Designing a minibinder against a carrier domain-containing protein from Fastidiosipila sanguinis

The binder covered a mostly helical surface of this Fastidiosipila sanguinis protein, where exposed leucine, isoleucine and valine side chains lay beside several acidic residues. All structures and outcomes described here were computed, by predicting each complex and assessing its interface, and none was measured.

Target sequence: MRMKNKTNKTDSDFSFADIIDIVKKSIAKVSHLKYDDISLEDNLTEKLELDSLSLIELVVDLESFFDLRIAEEDLDDVQTVEDACELIESKLRN

Starting binder, 93 residues: SPEERRERLRREIEAEKQEIRRLIDRIFRIVEALGRRPDRKAMRTLLEAVRALKLELNEANLERLRQAKRDLERLLAELEAELRAVEARQGAQ

Predicted complex (target, then binder):
Amino acid sequence: MRMKNKTNKTDSDFSFADIIDIVKKSIAKVSHLKYDDISLEDNLTEKLELDSLSLIELVVDLESFFDLRIAEEDLDDVQTVEDACELIESKLRN
Amino acid sequence: SPEERRERLRREIEAEKQEIRRLIDRIFRIVEALGRRPDRKAMRTLLEAVRALKLELNEANLERLRQAKRDLERLLAELEAELRAVEARQGAQ
């Protein structure tokens, strides 16, 4: 049973708060940053100083966790932690 | 034997993953030397290579690893050529 805007019948749906939590944990995992030092408005490369390899690892970690595929063009509009969260939310709703 | 085949597959997969890691390290050293970020094509190749490092043990995944390795080798060759061209222009000055 599938619908465009439906939730699954399981309890596997992620709230936006859940997405934020997981994205921040993933950033901490691929970097030396602490979870509590990561804010939604932080720029991934400028403020958080993630290098290209860390960003690639972050994308792949998020794909694995959420069971998603993120294309290279999806990343063009992702600059902040919040942008990454919004991308994940958008992919989960489709 | 089935156990021997599984062990050979495991060794081959780990060998390919090790080569992929080595290629990624070399690529990023050249990217730093060029002073520019990877373009979309390069990013696609790197994403698939990092995805391949997470692959489970099976025969289908061995071919995916080998394809990712070939794509990285091609990318590395392109970047090495670009670096040589940049260095030749700087040396001509």

At the start, binder Phe28 in helix 1 rested on target Ser52, Leu53 and Ile56. From helix 2, Met43, Leu46, Leu47, Val50 and Lys54 covered target Ile56, Val59 and Val60, while Arg40, Arg44 and Arg51 formed salt bridges with target Asp76, Glu72 and Glu63, respectively.

Step 1. R44K+L47V was expected to reduce affinity greatly. Binder Arg44 had paired with target Glu72, but lysine held no lasting contact. The shorter Val47 touched target Ile56 instead of Val59 and Glu72. Losing both links to Glu72 probably outweighed a new salt bridge from binder Glu48 to target Arg69.

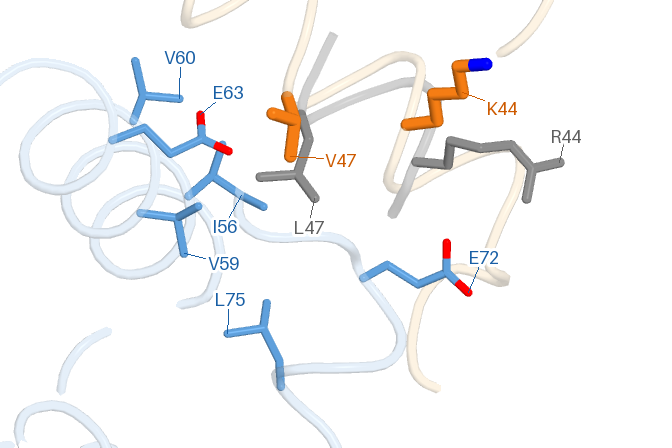
L47V and R44K are shown near target Ile56, Val59 and Glu72, with old side chains gray, new ones orange and target residues blue. Throughout, dashed lines are the polar contacts of just the one model drawn; a bond that most other predictions lack is treated as absent in the text.

Step 2. The calculation strongly disfavored R51W+K54R, and the binder could not be placed reliably. Binder Arg51 had bonded to target Glu63 and the Ile70 backbone, and Lys54 had leaned on Val60. Tryptophan cannot form a salt bridge, which may have contributed.

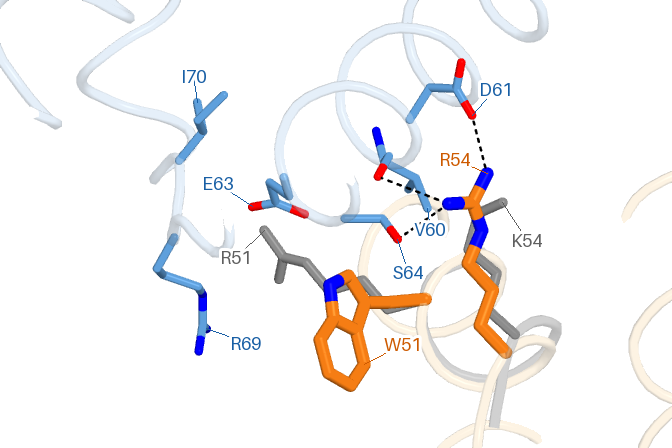
R51W and K54R are shown near target Val60, Glu63 and Ile70.

Step 3. M43W+L47K+K54S+L83Y was expected to enhance affinity and became the best design so far. Binder Met43 had touched only target Ile56. In a shifted pose, the broad Trp43 ring also reached Val59, Ala71, Glu72 and Leu75, and hydrogen-bonded to the Ile70 backbone. Binder Lys47 laid its hydrocarbon stem on target Val60 and bonded to Glu63 and that same backbone. Ser54 gave up its Val60 contact, and Tyr83 in helix 3 made none. Elsewhere, binder Ile24 met target Leu53, and Arg37 paired with Asp76. Trp43 and Lys47 plausibly drove the gain, though neither was tested alone.

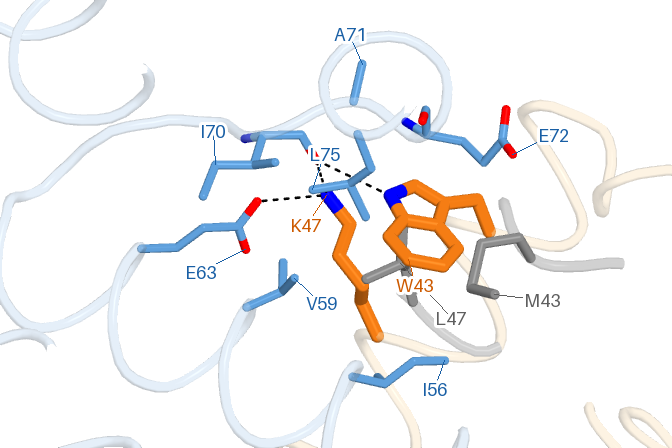
L47K and M43W are shown with target Ile56, Val59, Glu63, Ile70 and Leu75.

Step 4. R70A+E78R left predicted affinity about the same and was not kept. Both binder positions lay in helix 3, without sustained target contact before or after.

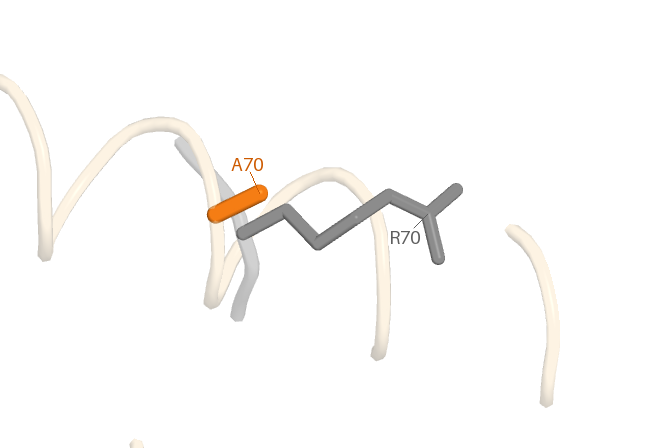
R70A is shown, with no target residue near enough to draw.

Step 5. E32N+P38S+K47R+V50I was heavily disfavored by the calculation, with no dependable pose. Binder Glu32 had been free of the target and loop residue Pro38 had only grazed Glu72, whereas Lys47 and Val50 had sat centrally, over target Val60. Their larger replacements may have crowded that surface despite similar chemistry.

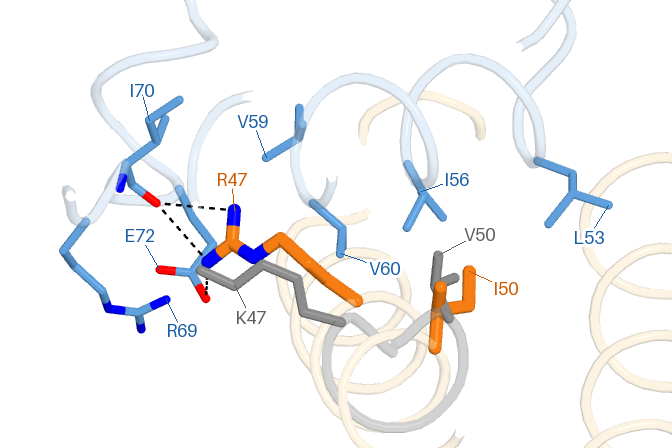
K47R and V50I are shown near target Ile56, Val60 and Ile70.

Step 6. With E32R+R37Y+R40Y+L46F, affinity was expected to fall sharply. Binder Arg37 and Arg40 had formed salt bridges with target Asp76 and Glu73, and the neutral tyrosines merely brushed this acidic edge. Binder Phe46 still lay on target Ile56, and Arg32 skimmed Ser52. The lost charge pairs were the likeliest cause.

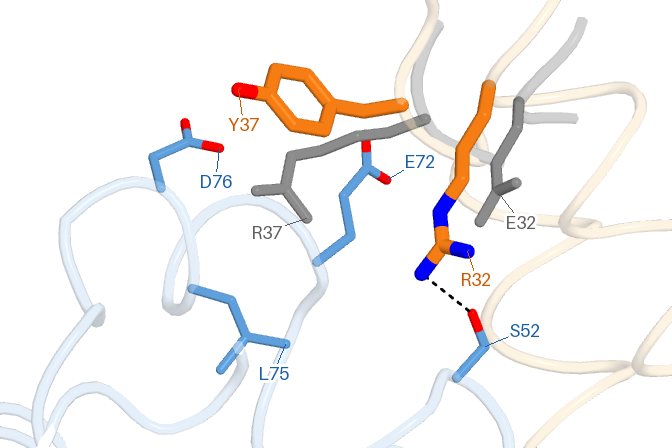
R37Y and E32R are shown near target Ser52, Glu72 and Asp76.

Step 7. The calculation favored I13A+D25A, and both substitutions were carried forward. Neither helix 1 position had a steady target contact before or after. Binder Pro38 settled against target Glu72 while Arg51 left Val60. Alanine suits helices, but the contacts did not explain the gain.

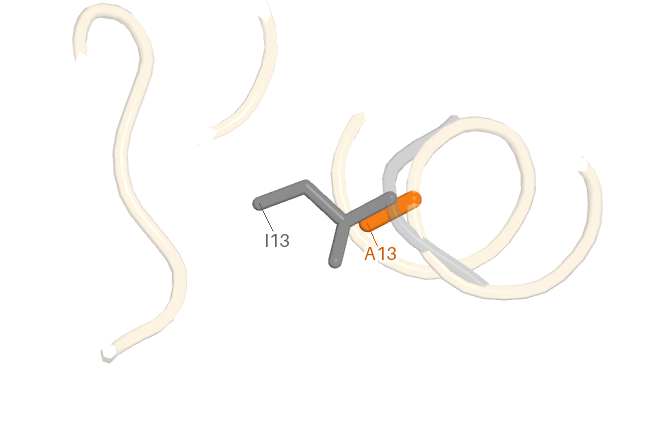
I13A is shown, with no target residue within drawing range.

Step 8. F28D+N58S+R74D made essentially no difference to predicted affinity and was set aside. Binder Phe28 had covered target Ser52 and Ile56, whereas Asp28 hydrogen-bonded to Ser52. Positions 58 and 74 stayed off the interface. New salt bridges, from binder Lys17 to target Glu57 and from Arg21 to Asp51, may have offset the missing ring and contacts lost by binder Ile24 and Arg37.

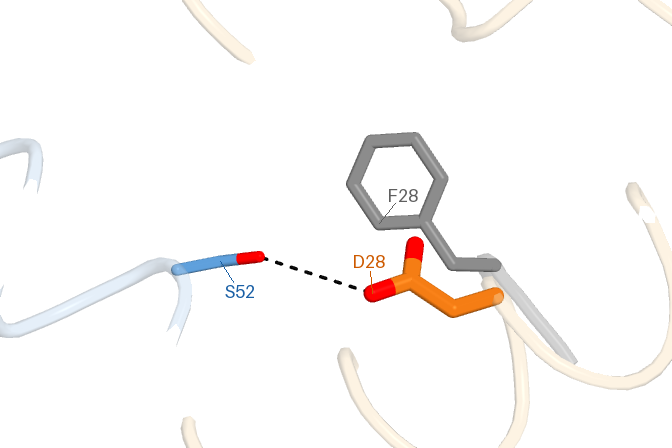
F28D is shown beside target Ser52, with the old binder laid onto the new pose.

Step 9. F28G+W43Y+V50P+R51A was expected to reduce affinity. Binder Tyr43 retained most of the tryptophan's contacts, including the backbone hydrogen bond, but missed target Val59. Gly28, Pro50 and Ala51 all lost touch with the target, removing nonpolar cover and a salt bridge to Glu63. Proline may also have strained helix 2.

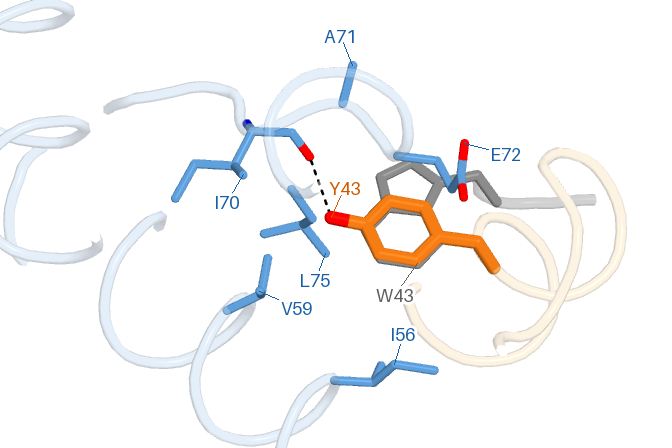
W43Y is shown with target Ile56, Val59, Ile70 and Leu75.

Step 10. I24V+V50W+R51H was strongly disfavored by the calculation. Binder Val24 scarcely reached target Leu53, on which isoleucine had rested. Bulky Trp50 kept target Glu57 and Val60 but traded Ile56 for Leu53, and His51 touched Val60 without pairing with Glu63. Binder Lys47 also left Val60, suggesting a disturbed central fit.

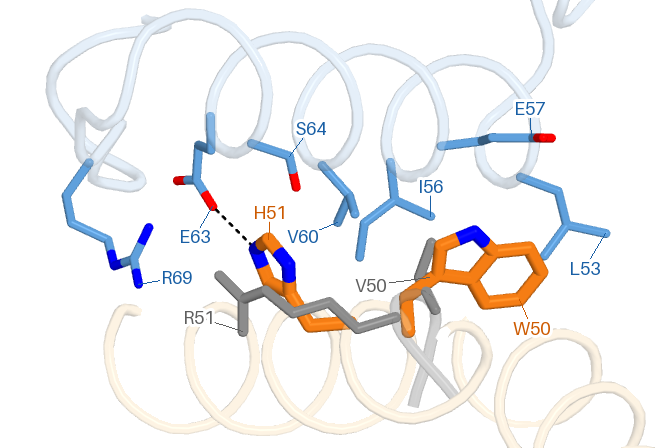
V50W and R51H are shown near target Leu53, Ile56, Val60 and Glu63.

Step 11. Affinity was expected to drop with F28S+E32Y+R37S+K47Y. Binder Ser28 and Ser37 lost their predecessors' contacts, including salt bridges to target Glu72 and Asp76, and Tyr32 made none. Tyr47 preserved the lysine's packing but offered Glu63 only a hydrogen bond. The pose moved, and neither Tyr47 nor Trp43 bonded to the target Ile70 backbone, so the loss probably had several sources.

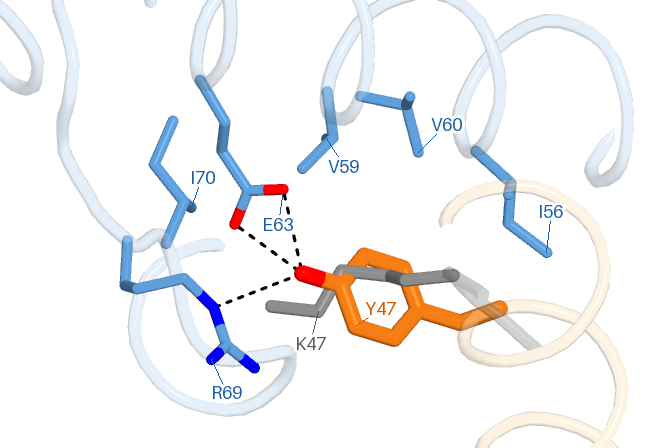
K47Y is shown with target Ile56, Val60, Glu63 and Ile70.

Step 12. The calculation disfavored I24V+E32R+R51Q. Binder Val24 only grazed target Leu53 and Ile56, and Arg32 found no partner. Neutral Gln51 lay on target Val60 instead of pairing with Glu63. Arginine's charge thus appeared useful despite the like-charged target Arg69 nearby, although its effect was not isolated.

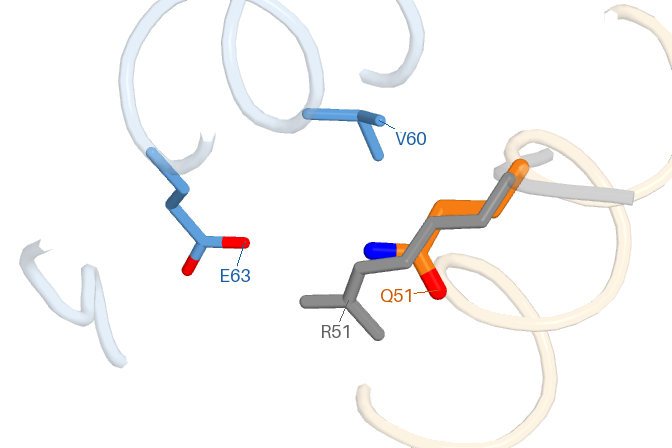
R51Q is shown beside target Val60 and Glu63.

Step 13. E48D+D71V+A92L was expected to enhance affinity and became the best design so far. These binder positions, in helix 2, helix 3 and the tail, had no persistent target contacts before or after, leaving the improvement unexplained.

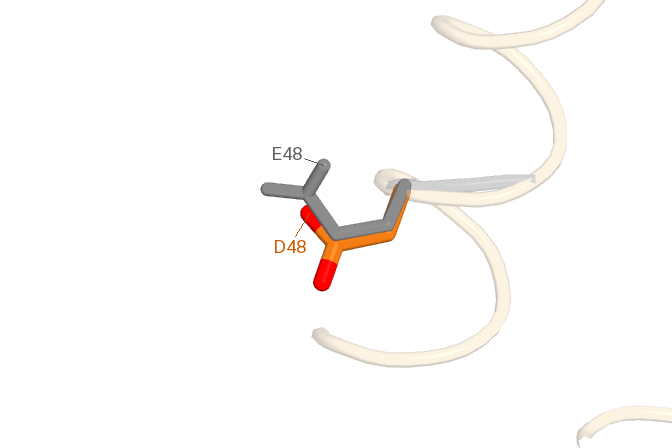
E48D is shown, with no target residue close enough to include.

Step 14. R40Y+W43Y+V50R was heavily disfavored by the calculation and yielded no trustworthy pose. It removed the binder charge paired with target Glu73, shrank the ring at 43, and put a long, charged side chain where Val50 had met target Ile56 and Val60. Tyr43 had still docked in step 9, so that substitution alone seemed an unlikely explanation.

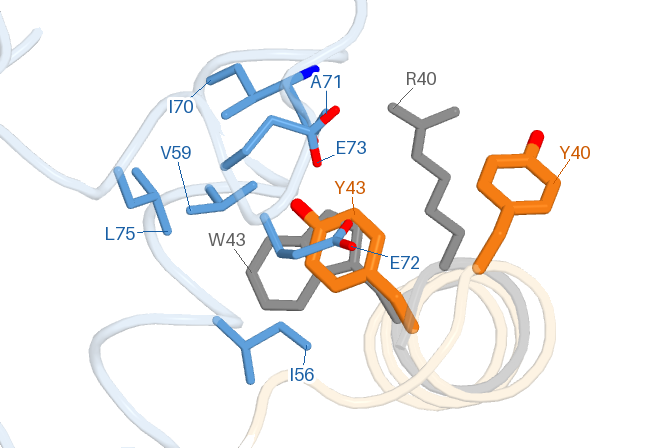
W43Y and R40Y are shown near target Ile56, Glu73 and Leu75, with the variant laid onto the earlier design's pose.

Step 15. A large loss of affinity was expected from R21Q+W43K+V50I+R51M, whose placement was uncertain. Binder Arg21 had touched target Leu53, and Arg51 had paired with Glu63. Lysine probably could not replace the broad Trp43 ring against target Ile56, Val59 and Leu75. As in step 5, Ile50 accompanied an unreliable pose, though again alongside other substitutions.

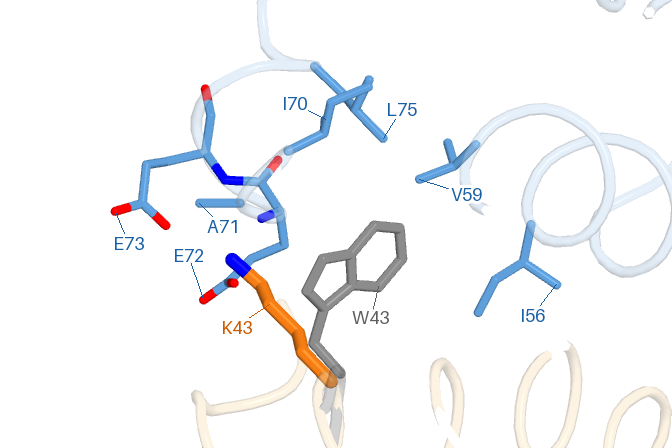
W43K is shown near target Ile56, Val59 and Leu75, with the variant superimposed on the earlier design's pose.

Step 16. F28I+R37K+D39S+R51M was disfavored by the calculation. Binder Lys37 maintained the salt bridge to target Asp76, and position 39 stayed clear of the target. Ile28 kept target Ser52 but lost Ile56, as binder Lys47 also did, and Met51 exchanged the Glu63 salt bridge for contact with Val60. Those losses plausibly explained the decline.

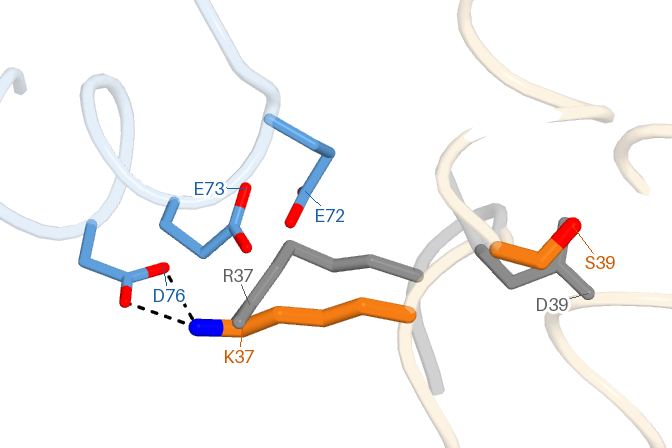
R37K and D39S are shown near target Glu72, Glu73 and Asp76.

The best design overall came from step 13 and carried I13A+D25A+M43W+L47K+E48D+K54S+D71V+L83Y+A92L. Its interface was confidently modelled, and the calculation favored it far above the start.

Final binder: SPEERRERLRREAEAEKQEIRRLIARIFRIVEALGRRPDRKAWRTLKDAVRALSLELNEANLERLRQAKRVLERLLAELEAEYRAVEARQGLQ

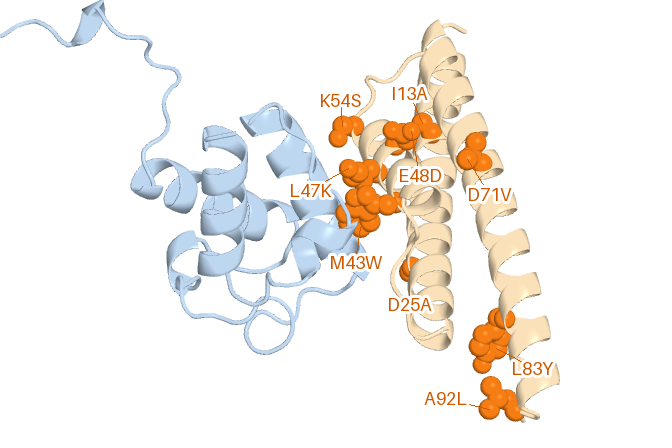
The final complex is shown with the target pale blue, the binder pale orange and side chains differing from the start as orange spheres.

The predictions favored nonpolar cover over target Ile56, Val59, Val60 and Leu75, bordered by positive charge. On the binder, that meant a broad tryptophan at 43 and a lysine at 47, both bonding to the target Ile70 backbone, with Leu46 and a compact Val50 alongside. Lys47 and Arg51 paired with target Glu63, while Arg37 and Arg40 met Asp76 and Glu73. Binder Arg21, Ile24 and Phe28 covered the end around target Ser52 and Leu53, although Phe28 was replaceable in one combination. Since substitutions always came in groups, the cautions remained inferences: the predictions argued against bulk or proline at 50, replacing Trp43 or Lys47, and removing positive charge at 37, 40 or 51.